User: The target is a MerR HTH family regulatory protein from Bacteroidota.

Target sequence: MESLEMIPADEFCLHHNIEISFIYSLRDSGLLEVVASEERLFVPIEQLAHLEKLARLHFNLNINLEGLETINHLLDKINEMQHHIVHLSNRLKRYEDMS

Starting nanobody, numbered sequentially: QVQLQESGGGLVQAGGSLRLSCAASGSIDNIFYMGWYRQAPGKQRELVAAILSSGLTFYANSVKGRFTISRDNAANTVYLQMNSLKPEDTAVYYCNVILANLFLPPQRYWGQGTQVTVSS

Here is the predicted structure of the unmutated complex.
């Protein structure tokens, strides 16, 4: 189960014409979670969607690593706000049910 | 919100072929990952083959050269062509998809499964 959903980073990079050094840069910057095994780097399938997004922003829109860090931080903040909205909505529903 | 309809399973003799299909419907915006998994009685579910929206494919070692995965993005459908079937390929085969979401974690959906039985 563990390695079933792990994609070799080198195969992903080859298919998308991306240098593997980009993957290392994302890992070192904390933007991508990867797993090293037997001198190969693997990307969990859940991280591949994130990787594809970051690669598009970097290579197609010319956003540098610092820009990617900023975008990722802003997306994290948006996710936190969405969770807060759900929490407040649940609190409101609880009061309505108590009436 | 997403329904997966699997088809194409059945009983086949060893050395034969089957083609599985899985069509996704419902509130579908962007299917990043489509995959086939299988589970034999008393065994853990395992990945058989997967294909990304970009066309990149992955196969379990046990099926390389015999199985081929493909997808039709316009129809949101994934196919598994299974050739040179062996009795050890007997299992329930499950379709799996992952929707990409820009702001939320990826959402994974499973089909109900289709039985493949390979007789010797």
């Amino acid at each position: 189960m563990e390695s079933l959903e792990m994609i070799p980073a080198d195969e992903f990079c080859l298919h998308h014409n991306i240098e593997i050094s980009f993957i290392y840069s994302l890992r070192d910057s904390g933007l991508l979670e990867v797993v090293a095994s037997e001198e190969r780097l693997f990307v969990p399938i859940e991280q591949l969607a994130h990787l594809e997004k970051l690669a598009r922003l970097h290579f197609n829109l010319n956003i540098n690593l610092e820009g990617l860090e900023t975008i990722n931080h802003l997306l994290d903040k948006i996710n936190e706000m969405q969770h807060h909205i759900v929490h407040l909505s649940n609190r409101l529903k609880r009061y309505e049910d108590m009436s | 919100q997403v329904q997966l309809q699997e088809s194409g399973g059945g009983l086949v003799q060893a050395g034969g072929s089957l083609r599985l299909s899985c069509a996704a419907s419902g509130s579908i915006d962007n299917i990043f990952y489509m995959g086939w998994y299988r589970q034999a009685p008393g065994k853990q579910r395992e990945l058989v083959a997967a294909i990304l929206s970009s066309g990149l494919t992955f196969y379990a070692n046990s099926v390389k050269g015999r199985f081929t995965i493909s997808r039709d993005n316009a129809a949101n459908t994934v196919y598994l062509q299974m050739n040179s079937l062996k009795p050890e390929d007997t299992a329930v085969y499950y379709c799996n998809v992952i929707l990409a979401n820009l702001f939320l974690p990826p959402q994974r959906y499973w089909g109900q499964g289709t039985q493949v039985t390979v007789s010797s």

Expert: All structures and binding effects here are model predictions, and none is an experimental finding.

User: What does p.Leu52Ile do in the nanobody's CDR2?

Expert: It is predicted to be tolerated, with no real change. Leu52 lies against the target's Phe12 and Leu48, while isoleucine keeps only Leu48. Elsewhere, binder Ser53 gains a hydrogen bond to target Glu52 and binder Leu102 reaches target Leu75, which may offset the loss. The starting design remains the reference.

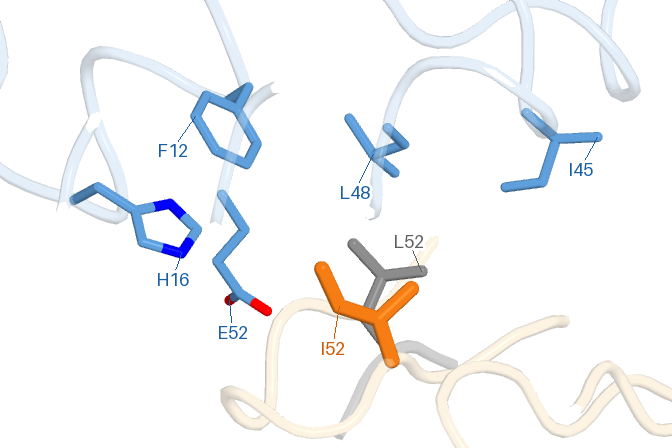
p.Leu52Ile near target Phe12, Leu48 and Glu52, with the old side chain gray, the new one orange and target residues blue. Throughout, dashed lines are the polar contacts of just the one model drawn; the discussion ignores those that don't recur across predictions.

User: And p.Leu102Val, in CDR3?

Expert: Predicted affinity holds steady. The shorter valine gives up leucine's side-chain contact with target Lys53 but keeps the backbone hydrogen bond to it, so that side-chain contact seems dispensable. The swap is not kept.

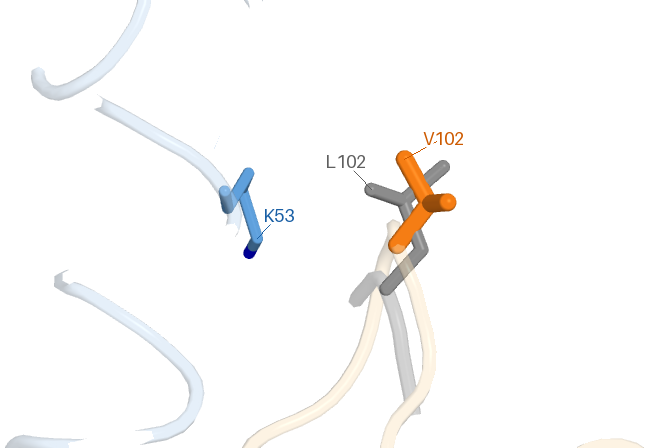
p.Leu102Val beside target Lys53.

User: What about p.Leu56Met, in CDR2?

Expert: The variant is about as likely to bind as the reference, by the model. Methionine keeps leucine's contacts with target Phe12 and His15 and extends to Glu11, while binder Ser54 loses its backbone hydrogen bond to His15. The trade appears even, and the reference stays.

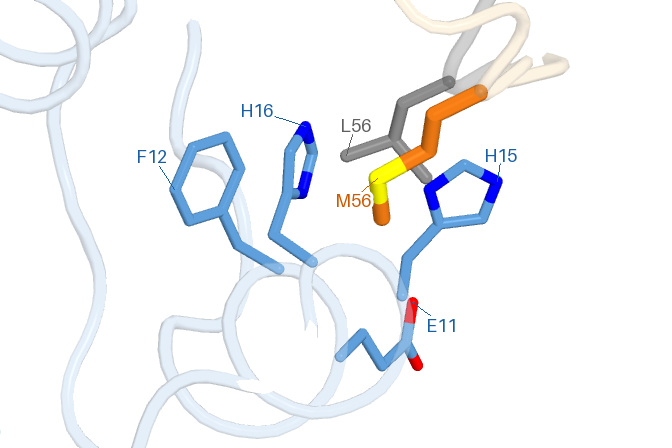
p.Leu56Met with target Glu11, Phe12, His15 and His16.

User: And p.Leu56Phe at the same position?

Expert: Predicted affinity rises. Beyond target Phe12 and His15, the ring reaches Ile7, Glu11 and His16. Binder Ser54 again loses its backbone bond to His15, but a broad, flat side chain probably covers this aromatic-rich patch well enough to outweigh that. This becomes the reference.

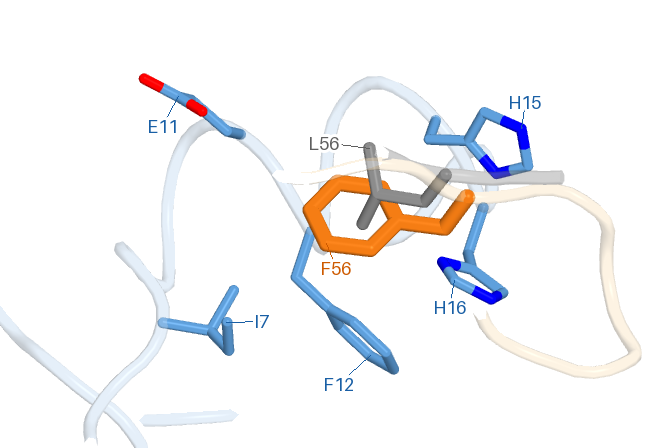
p.Leu56Phe with target Ile7, Glu11, Phe12, His15 and His16.

User: How does p.Phe32Tyr/p.Ser54Thr/p.Leu102Arg fare?

Expert: It is predicted to bind worse. In CDR1, Tyr32 keeps phenylalanine's contacts with target Leu48, Ala49 and Glu52 and adds a hydrogen bond to Glu52. Thr54 still hydrogen-bonds to target His16 but loses serine's close fit against it. Arg102 loses leucine's packing and backbone bond with target Lys53, only grazing it and Leu75. Like charges may repel there, though no swap can be singled out. The reference stands.

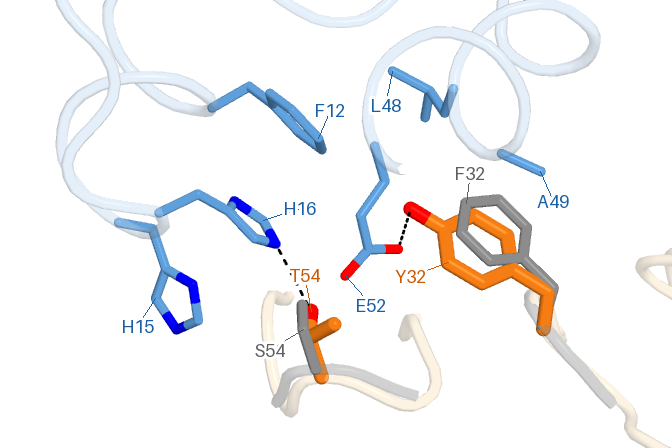
p.Phe32Tyr and p.Ser54Thr near target His16, Leu48, Ala49 and Glu52.

User: What happens with p.Phe32Trp/p.Tyr33Trp/p.Ser54Gly?

Expert: Predicted affinity falls sharply, and the model cannot place the nanobody reliably. In the reference, Phe32 rests on target Leu48, Ala49 and Glu52, Tyr33 on Ile45, and Ser54 bonds to His16. Adjacent tryptophans may crowd that helix, and glycine has no hydroxyl to offer, but both explanations are conjecture. The variant is dropped.

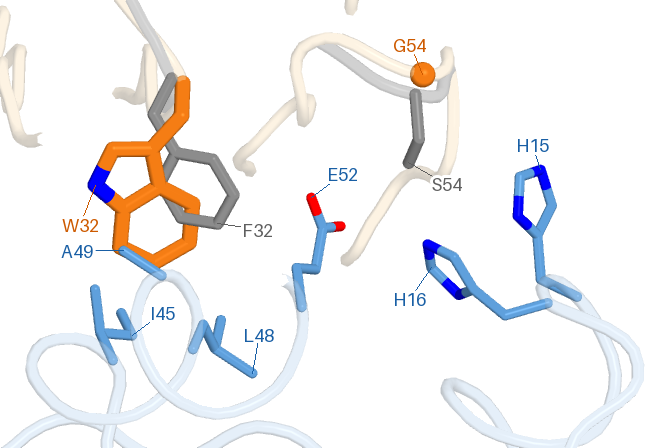
p.Phe32Trp and p.Ser54Gly laid onto the earlier design's pose, near target His16, Leu48, Ala49 and Glu52.

User: And p.Phe58His/p.Pro106Gln?

Expert: This pair is predicted to be advantageous. In CDR2, His58 sits against target Ile7 and Pro8, as phenylalanine does. In CDR3, Pro106 only brushes target Ala49, whereas glutamine's amide hydrogen-bonds to the backbone of Glu46. Binder Asn61 also gains a backbone bond to target Glu2. The added polar contacts may explain the gain, though the swaps are not separated. Both enter the reference.

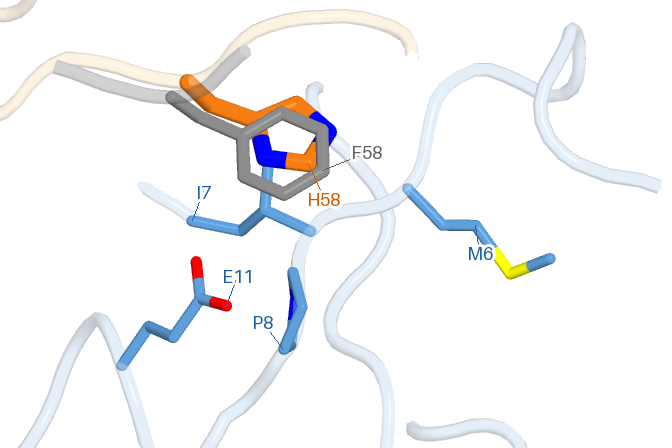
p.Phe58His with target Met6, Ile7, Pro8 and Glu11.

User: What of p.Tyr33Leu/p.His58Tyr/p.Ile98Leu?

Expert: It is less likely to bind, by the model. Leu33 keeps tyrosine's contact with target Ile45, while CDR3's Leu98 loses isoleucine's faint touch on it. Tyr58 retains target Ile7 but trades Pro8 for packing and a hydrogen bond with Glu5. Binder Asn101 gains a backbone bond to target Lys53, yet Arg108 loses its salt bridge to target Glu5 and Asn61 its bond to Glu2. Those losses may outweigh the gains. None of these swaps is kept.

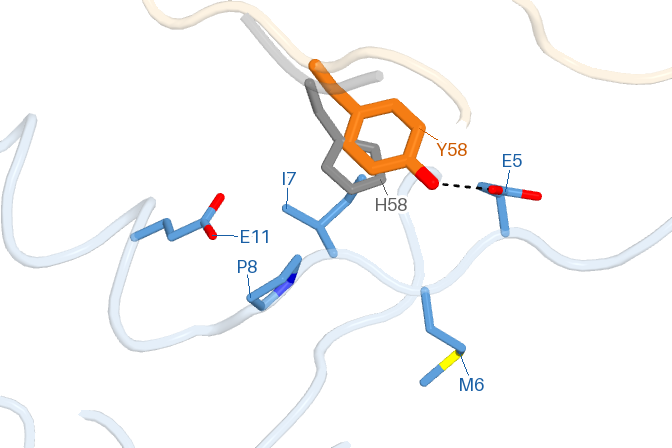
p.His58Tyr with target Glu5, Ile7 and Pro8.

User: How about p.Phe32Met/p.Tyr33Leu/p.Leu102Val?

Expert: Predicted affinity is higher. The nanobody shifts on the target: Met32 keeps Ala49 and Glu52 but exchanges Leu48 for Arg56, Leu33 moves from Ile45 to Leu48, and Val102 from Lys53 to Leu57. Framework Leu47 gains target Glu5 and Ile45, and binder Leu52 gains target Glu52. Meanwhile, binder Tyr37 loses target Glu5, and His58 loses Pro8. Slimmer side chains plausibly let the loops settle differently against the helix. All three carry forward in the new reference.

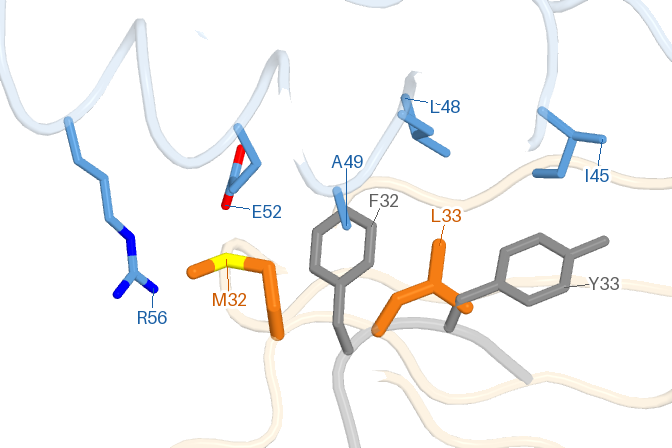
p.Phe32Met and p.Tyr33Leu with target Ile45, Leu48, Ala49, Glu52 and Arg56.

User: What does p.Met32Phe/p.Phe56Leu/p.His58Phe do?

Expert: It is predicted to bind much worse. The pose moves, with Phe32 touching target Leu48 in place of Arg56. Leu56 keeps only target Phe12 and His15, giving up Ile7, Glu11 and Leu48. In the reference, His58 now hydrogen-bonds to target Glu5, which Phe58 cannot do, and it lies on Ile7 and Leu48 instead. Binder Ser53 also loses its bond to target Arg56. The damage may be shared, and the reference is unchanged.

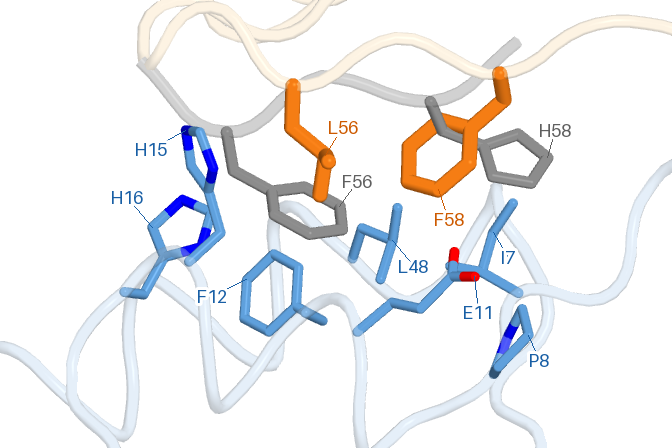
p.Phe56Leu and p.His58Phe with target Ile7, Glu11, Phe12, His15 and Leu48.

User: And p.His58Tyr alone?

Expert: Predicted affinity is far lower. Tyrosine keeps target Ile7 but loses histidine's packing and hydrogen bond with Glu5. It does bond to Glu5 in the earlier variant containing it, so the likely issue is fit: the compact histidine seems better sized for this pose. His58 stays.

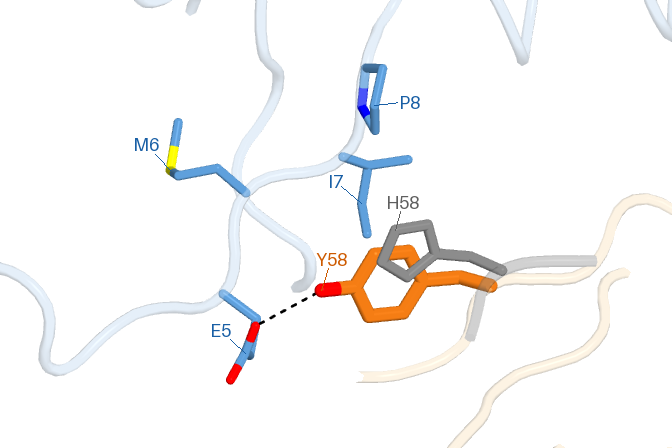
p.His58Tyr beside target Glu5, Met6, Ile7 and Pro8.

User: What about p.Met32Phe by itself?

Expert: The swap is predicted to be damaging. The ring takes target Leu48 in place of Arg56, and the nanobody shifts. Binder Leu33 slides from target Leu48 to Ile45, Leu47 loses Ile45, and Leu52 loses Glu52, although Tyr37 regains target Glu5 and His58 regains Pro8. This isolates a contribution from methionine, whose flexible chain probably allows the preferred seating. Met32 stays.

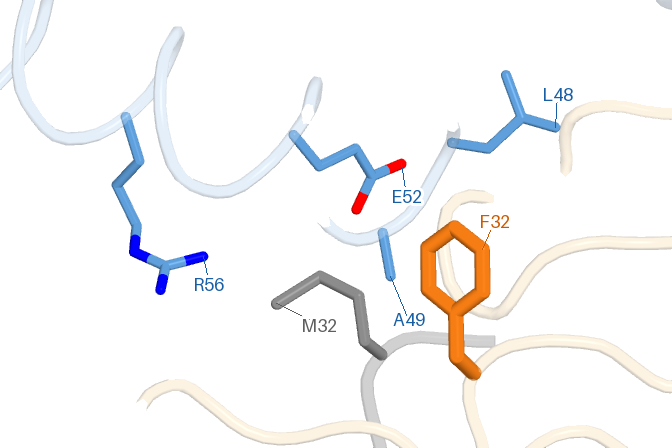
p.Met32Phe with target Leu48, Ala49, Glu52 and Arg56.

User: How does p.Phe56Asn/p.Leu104Ile/p.Arg108Lys compare?

Expert: It is far less likely to bind, by the model, and no dependable placement emerges. In the reference, CDR3's Leu104 only skims target Lys53 and Leu75, and Arg108 skims Glu46. Losing Phe56 is therefore the main suspect, since a small polar asparagine could hardly cover the patch around target Phe12, but that swap is not isolated. The reference holds.

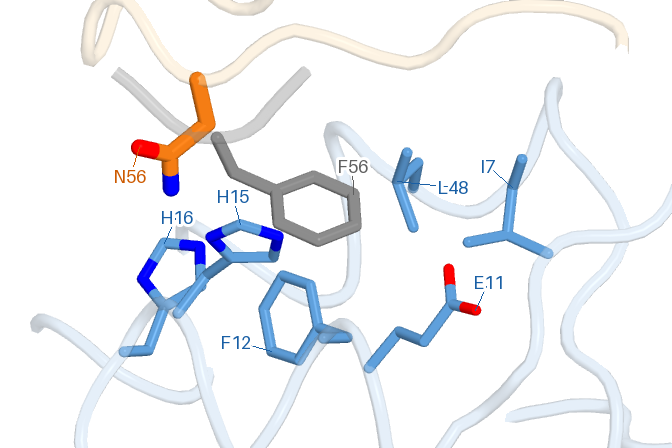
p.Phe56Asn with target Ile7, Glu11, Phe12, His15 and Leu48.

User: And p.Leu52Phe/p.Val102Glu?

Expert: Predicted affinity drops steeply, leaving the pose too uncertain to read. In the reference, Leu52 nestles among target Phe12, Leu48 and Glu52, where a ring may be too bulky. Glu102 would put a charge where valine meets the target's hydrophobic Leu57. Either could be responsible, and neither is kept.

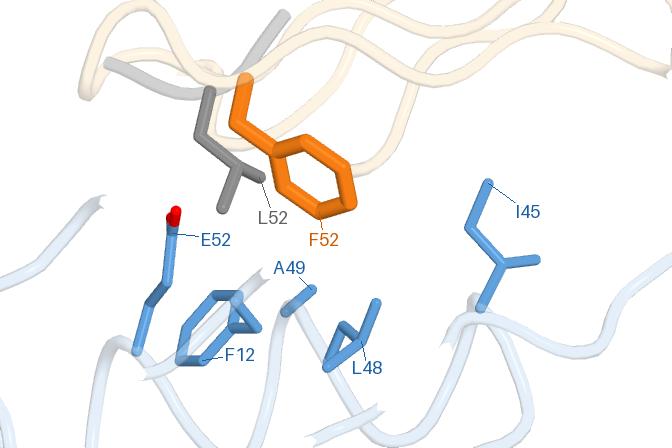
p.Leu52Phe near target Phe12, Leu48 and Glu52.

User: What does p.Asn30Gly do in CDR1?

Expert: It is predicted to be tolerated, with essentially no change. Asn30 only grazes target Arg56, and glycine makes no consistent contact. Binder Gln106 also loses its packing against target His50, at no apparent cost. Position 30 seems peripheral, and the reference keeps asparagine.

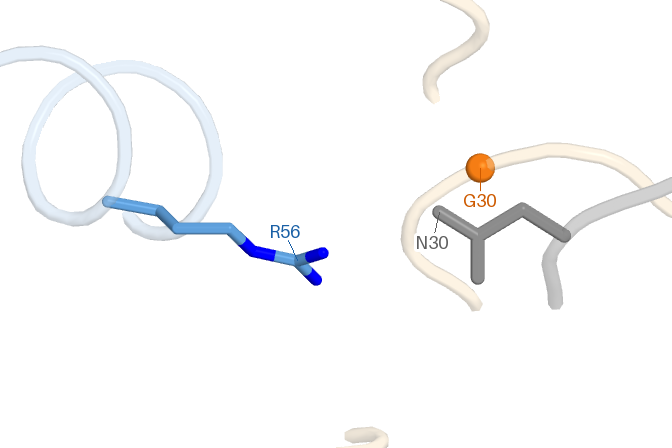
p.Asn30Gly beside target Arg56.

User: What about p.Leu52Phe/p.Phe56Tyr/p.Val102Ile?

Expert: This variant is predicted to bind far worse. Phe52 keeps target Phe12 and Leu48 but loses Glu52. Tyr56 gains target His16 while losing Glu11 and Leu48, and Ile102 meets Leu57 as valine does. Binder Ser54 loses its hydrogen bonds to target Glu52, and Leu33 loses Leu48. Extra bulk in CDR2 may push the loop off that helix, though the swaps are not separated. The reference stays.

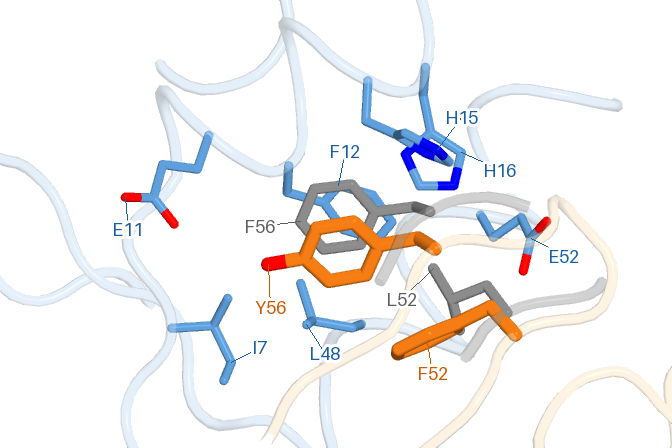
p.Phe56Tyr and p.Leu52Phe with target Glu11, Phe12, His16, Leu48 and Glu52.

User: Which design comes out best, and what does this target want?

Expert: The best carries p.Phe32Met/p.Tyr33Leu/p.Leu56Phe/p.Phe58His/p.Leu102Val/p.Pro106Gln. It is predicted to bind far better than the start, with moderate confidence in its interface.

Its sequence: QVQLQESGGGLVQAGGSLRLSCAASGSIDNIMLMGWYRQAPGKQRELVAAILSSGFTHYANSVKGRFTISRDNAANTVYLQMNSLKPEDTAVYYCNVILANVFLPQQRYWGQGTQVTVSS

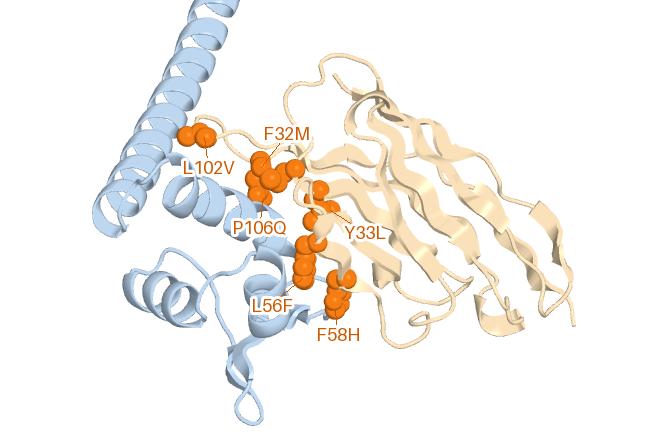
The whole final complex, with the target pale blue, the binder pale orange and side chains that differ from the start as orange spheres.

In CDR2, the predictions favor phenylalanine at 56 over target Phe12 and His15, and compact histidine at 58, bonding to target Glu5. They also favor leucine-sized packing at 52, with Ser53 bonding to target Arg56 and Ser54 to target His16 and Glu52. In CDR1, they favor flexible methionine at 32, along target Ala49, Glu52 and Arg56. Leu33 on target Leu48, Val102 on Leu57 and Gln106 by Ala49 and His50 suit this arrangement, though their gains appear only in combinations.

The clearest things to avoid are tyrosine at 58 and phenylalanine at 32. With evidence only from combined swaps, the predictions also disfavor tryptophans at 32 and 33, a ring at 52, asparagine or tyrosine at 56, and a charge at 102.